A helical minibinder against a Spirochaetaceae C_GCAxxG_C_C protein

The target is a C_GCAxxG_C_C family protein, or possibly one domain of it, from a Spirochaetaceae bacterium. Its site spans helices and loops, and faces a 64-residue binder with two helices joined by a loop. All structures and binding outcomes here are computed, and none comes from an experiment.

Target: MNQNSLRSQTLSQIVEGRINKQRDLNCAETILYAANIAYNLELPHPALKLAAGFGGGMGVDSACGVLTGASMVFSAMFVKERGHESDRVKELNREYFERMRHILGHIDCAPIKERWRDETDGCLPVMVEAARVLEEIIDRELPQ

Starting binder: SLEEELRRREEEIRAEYARRLEKRFEKNPELNSEEQRERARRIYGGMREGALARLRAAFAELAA

The site includes the target's E16–R18, its R115–D121 segment, and helical residues I103, L124, P125, V128, E129 and R132. Mutations are always in the binder. Each mutant is compared with the template, the best design so far, which carries forward unless replaced.

1. R24H, G46L, M47F and R54N come together. R24 packs against target W116, G46 grazes target E16, M47 lies on target D121, L124 and P125, and R54 on target G17 and R18. The modelled interaction gets much weaker. No reliable pose emerges; added bulk at 46 and 47 may crowd the interface, but no mutation is isolated.

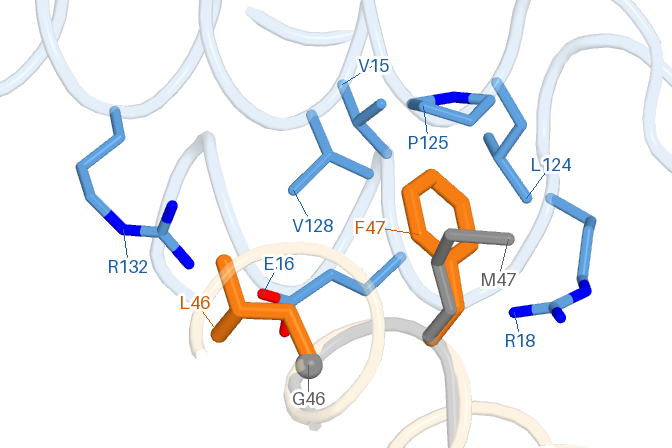
M47F and G46L laid onto the template's pose near target E16, L124 and P125, with old side chains gray, new ones orange and target residues blue. In every panel, a dashed line is a polar contact in that particular model; the text goes by what most predictions agree on, which may be fewer bonds.

2. Q36D and R39M replace a hydrogen-bond donor to the target's I103 backbone and a salt-bridge partner of its E129. The pair is predicted to be deleterious. The pose is uncertain, though trading positive charge for negative near a glutamate is a plausible cost.

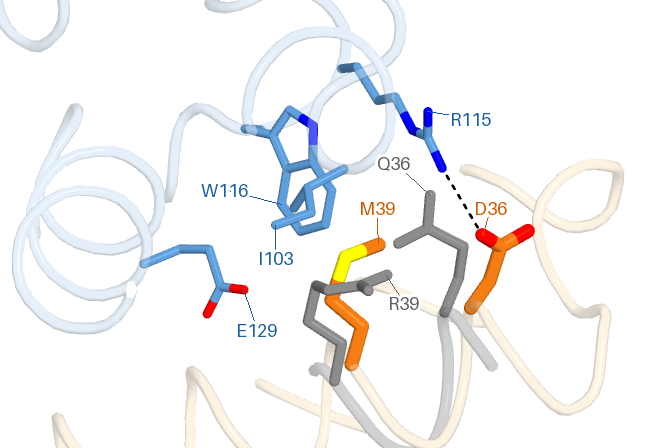
R39M and Q36D beside target I103, W116 and E129.

3. The next mutant carries K23P, R24L, A51I and R54Y. K23 pairs with target E119, R24 hydrogen-bonds to the target's R115 backbone, and A51 and R54 meet target R18, the alanine only lightly. These mutations are predicted to destabilize the complex severely. No dependable pose remains, and proline, which disrupts helices, is one suspect.

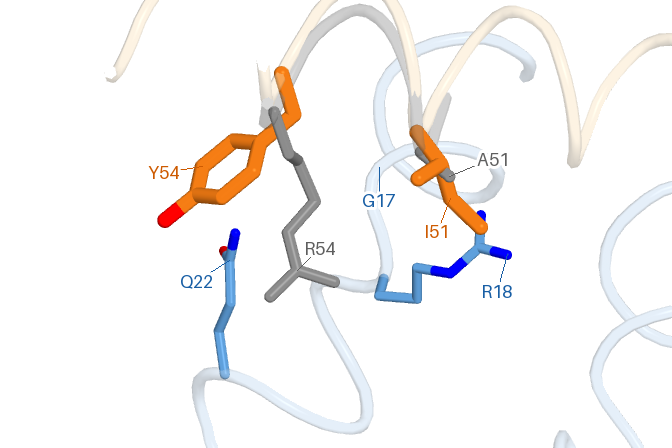
R54Y and A51I laid onto the template's pose near target G17, R18 and Q22.

4. Q36V alone removes the glutamine that bonds to target I103 and rests on target W116. The mutant is expected to be a far weaker binder. Its placement is unresolved; valine's branching may suit this helical position poorly.

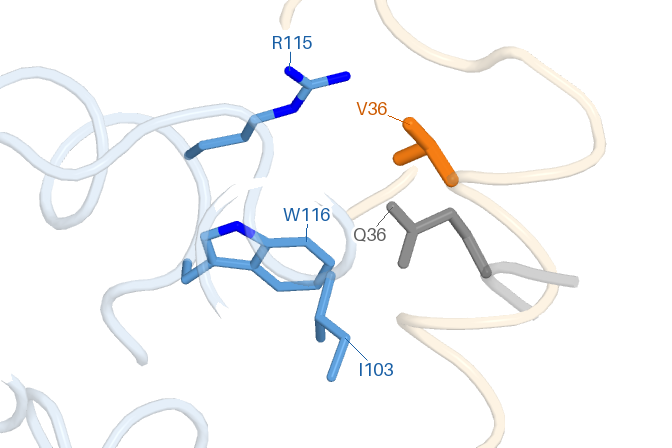
Q36V near target I103, R115 and W116.

5. Q36G removes the same side chain, and its contacts, altogether. The change is predicted to be neutral. G36 makes no lasting contact, and binder Y44 stops packing on target D118 and P125. Glutamine thus seems dispensable, suggesting that valine's penalty comes from its own shape.

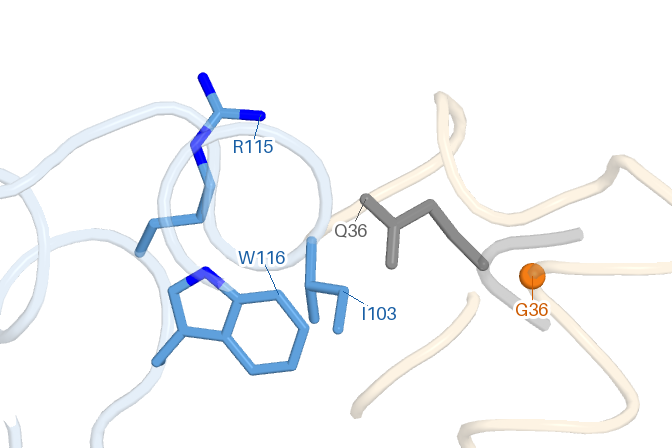
Q36G near target I103, R115 and W116.

6. R39K keeps the charge of an arginine that packs on target I103 and pairs with target E129. The modelled interaction weakens sharply. With no trustworthy pose, the reason is an inference: arginine's reach and broad guanidinium group may matter beyond charge alone.

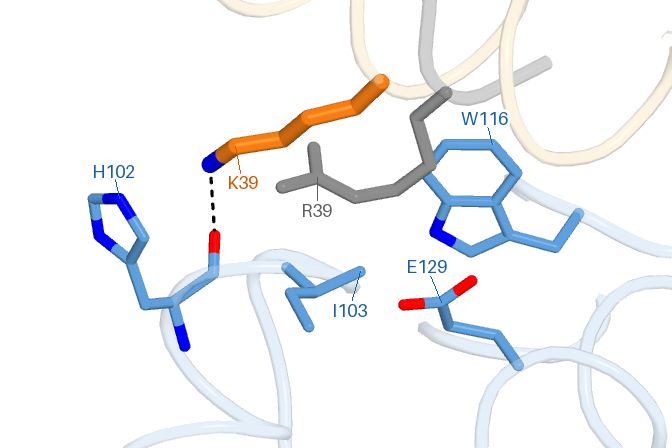
R39K among target H102, I103 and E129.

7. E30D shortens a loop residue with no steady target contact, while R54W replaces an arginine lying close to the like-charged target R18. The pair is predicted to stabilize the complex and becomes the template. D30 forms a salt bridge with target R115, and W54 bonds to the target's G17 backbone and packs on its Q22. The new ion pair, relief of repulsion, or both may contribute.

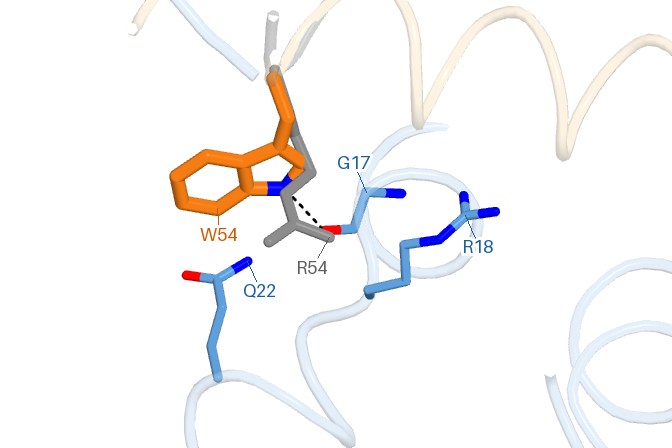
R54W beside target G17, R18 and Q22.

8. R20I, D30V, R56S and A57V follow. R20 bridges target D118 and D121, D30 pairs with target R115, and the other two make no steady contact. The combination is predicted to be strongly deleterious. It yields no credible pose, plausibly because hydrophobic side chains cannot replace those salt bridges.

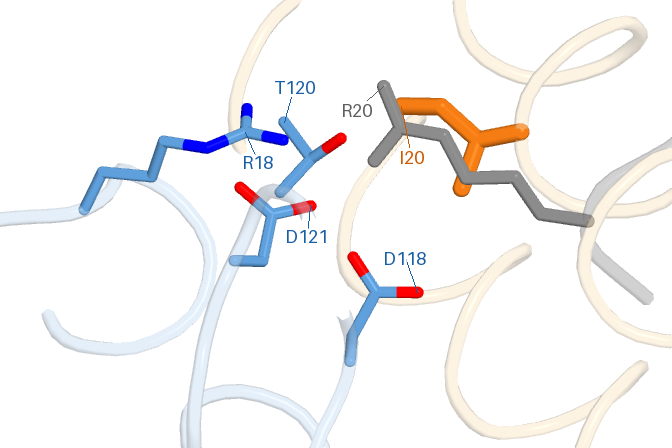
R20I near target D118, T120 and D121.

9. R24H and N28M alter residues that pack on target W116 and bond to the target's R115 backbone, respectively. The modelled interaction is essentially unchanged. H24 still meets W116, and M28 lies on target E114 and R115. New hydrogen bonds to R115 from binder L31 and Q36 may offset the loss of D30's salt bridge.

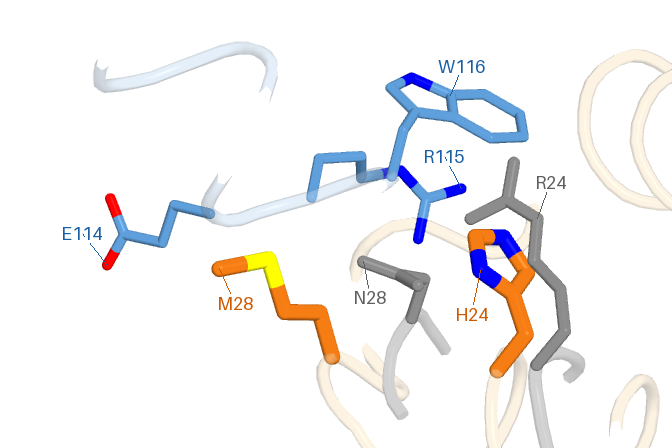
R24H and N28M beside target E114, R115 and W116.

10. R24I and N28G revisit those contacts with target W116 and R115, joined by I43V, whose isoleucine covers target P125, V128 and E129, and R56D, away from the interface. A much weaker binder is expected. V43 keeps its partners, but I24 loses contact and G28 only brushes R115, so a loosened hold on that segment may be responsible.

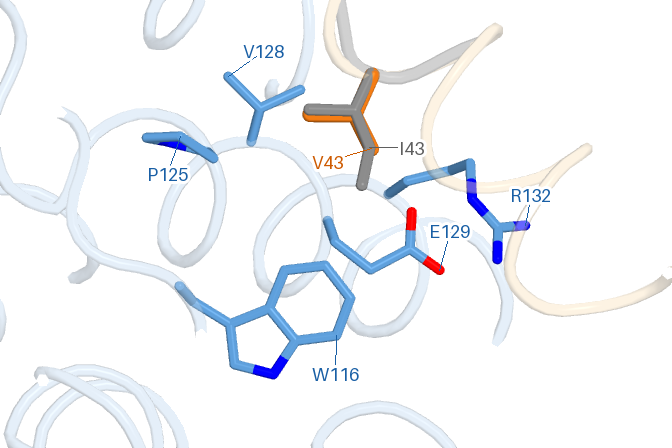
I43V against target P125, V128 and E129.

11. R24Q changes the arginine on target W116, and G46L the glycine skimming target E16. Together they are predicted to destabilize the complex greatly. Q24 hardly reaches the target, L46 packs on target E16 and V128, and binder R39 leaves target E129 for H102. The leucine may displace the second helix, though either mutation could be costly.

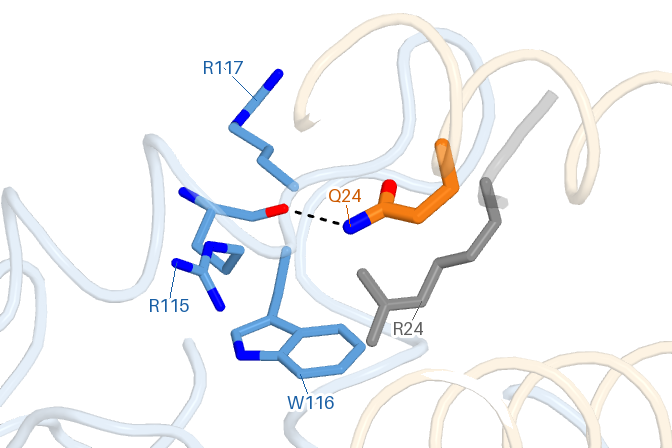
R24Q near target R115, W116 and R117.

12. A40L enlarges a second-helix residue with no steady target contact. The modelled interaction gets stronger, and this mutant becomes the template. L40 packs against target W116, probably burying more of the indole ring. Binder R24 gains a hydrogen bond to the target's R117 backbone, while binder K27 and N28 each lose one.

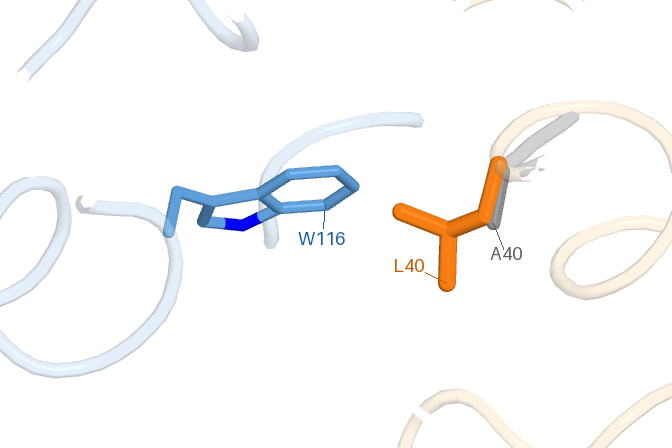
A40L beside target W116.

13. Y17F, N28L, L31F and W54N are combined. Y17 hydrogen-bonds to target R18 and D121, N28 grazes target R115, L31 rests on target W116, and W54 contacts target G17 and Q22. The set is predicted to be beneficial and is adopted as the template. F31 packs on W116 while L40 recedes, N54 retains the G17 backbone bond, and F17 and L28 make only glancing contact. These contacts do not readily explain the gain.

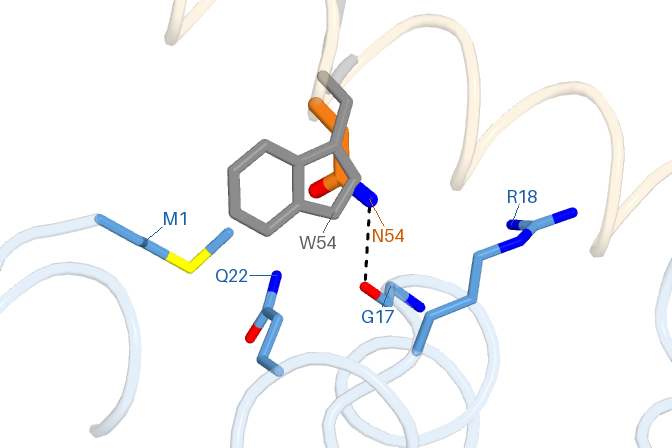
W54N near target G17, R18 and Q22.

14. R24F and R42Y replace two arginines: R24 now bonds to the target backbone at R115, W116 and R117, and R42 pairs with target E129 and packs on target R132. The mutant is expected to be a much weaker binder. The rings still pack on W116 and R132, and Y42's backbone bonds to R132, but this apparently cannot repay the lost hydrogen bonds and salt bridge.

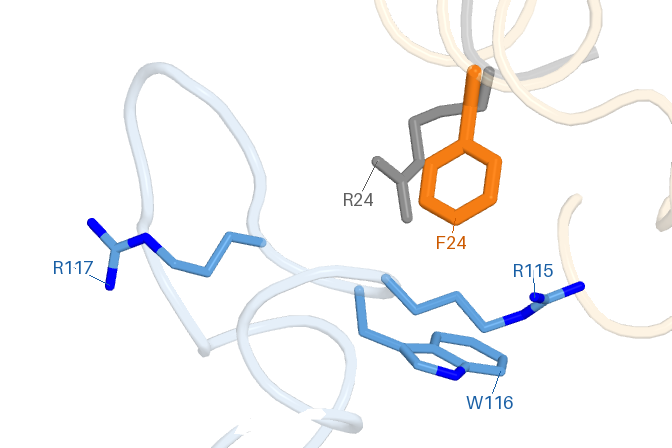
R24F beside target R115, W116 and R117.

15. A51K lengthens a residue just touching target E16 and R18. The predicted effect is neutral. Lysine engages them no further, suggesting a tolerant position at the rim.

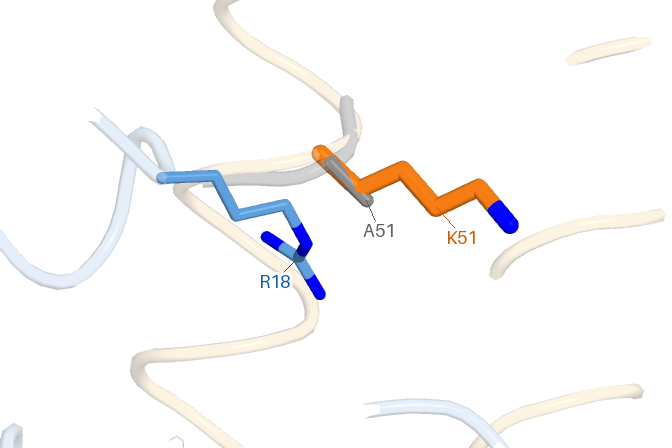
A51K near target R18.

16. E16Q changes a binder residue skirting target T120, and R20K the arginine bridging target D118 and D121. The modelled interaction holds about level. Q16 stays peripheral, while K20 keeps both salt bridges and hydrogen-bonds to T120. Here positive charge appears to suffice, unlike at position 39.

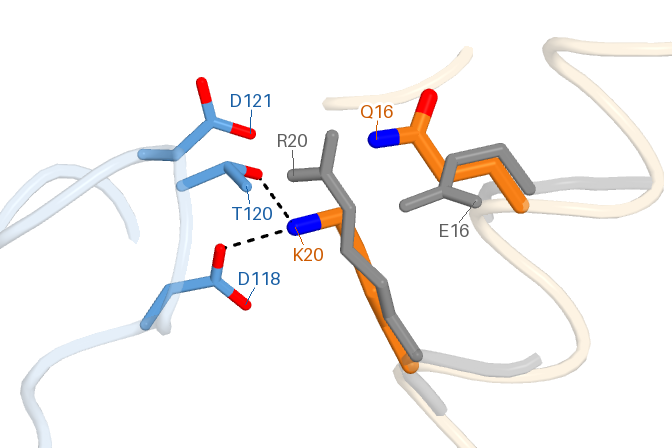
R20K and E16Q near target D118, T120 and D121.

17. G50N adds a side chain where glycine lightly meets target E16, G17 and R18. It is predicted to be highly deleterious. N50 hydrogen-bonds to R18, yet binder R24 and F31 lose their packing on target W116, although L40 regains it. Extra bulk may shift the binder at the expense of distant contacts.

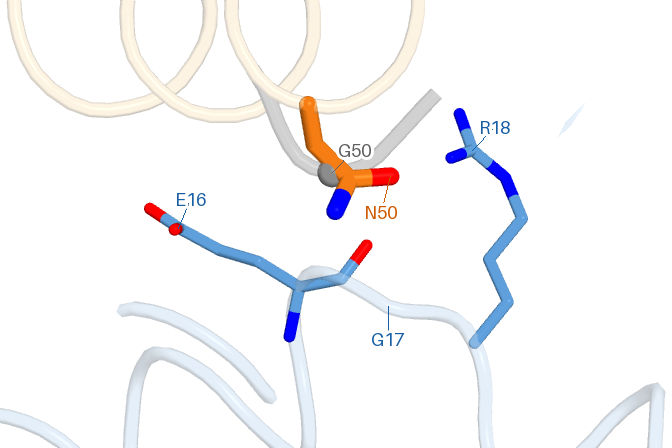
G50N facing target E16, G17 and R18.

18. L28R, F31V, E35R and L40I come together. F31 packs on target W116, while L28, E35 and L40 graze target R115, H102 and W116, respectively. Neither a stronger nor a weaker binder is expected. V31 and R35 make no steady contact, but I40 packs on W116, and R28 on R115 while bonding to the target's E114 backbone. Gains and losses seem to cancel.

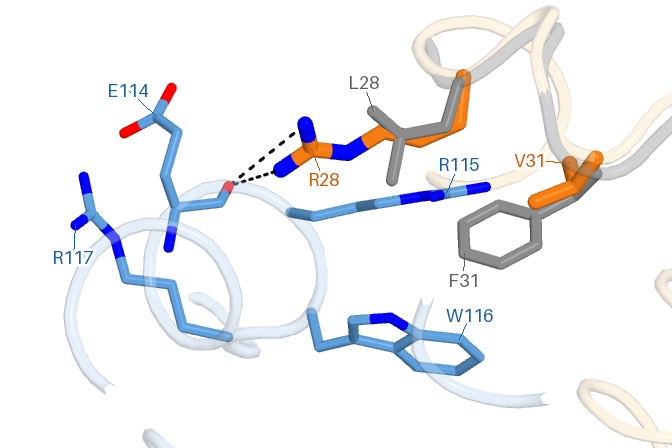
L28R and F31V near target E114, R115 and W116.

The best design overall is mutant 13, which differs from the start by Y17F, N28L, E30D, L31F, A40L and R54N. It is expected to be a much stronger binder than the starting design, and its interface is modelled with confidence.

Final binder: SLEEELRRREEEIRAEFARRLEKRFEKLPDFNSEEQRERLRRIYGGMREGALANLRAAFAELAA

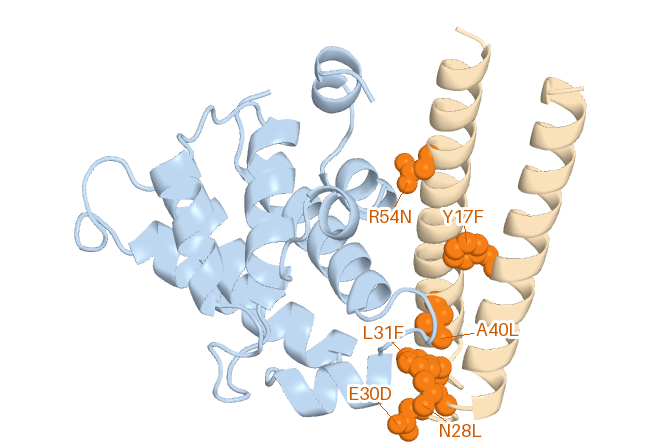
The final complex, with the target pale blue, the binder pale orange and side chains that differ from the start as orange spheres.

The predictions favor a nonpolar core, with binder I43, Y44 and M47 around target P125, flanked by complementary charges. Position 20 takes arginine or lysine against target D118 and D121, K23 pairs with target E119, and D30 with target R115. Position 39 favors arginine specifically, and with R42 it engages target E129.

Target W116 appears to welcome hydrophobic cover from position 31 or 40. Beside it, R24 bonds to the target backbone; histidine is tolerated there in one combination, while other replacements occur only in mutants predicted to be weaker. At position 54, tryptophan or asparagine can bond to the backbone of target G17.

The predictions argue against valine at 36, lysine at 39 and asparagine at 50 and, less directly, against proline in the first helix, bulk at 46 and loss of charge at 20. Near this target, a new hydrogen bond seems worthwhile only if the rest of the interface stays seated.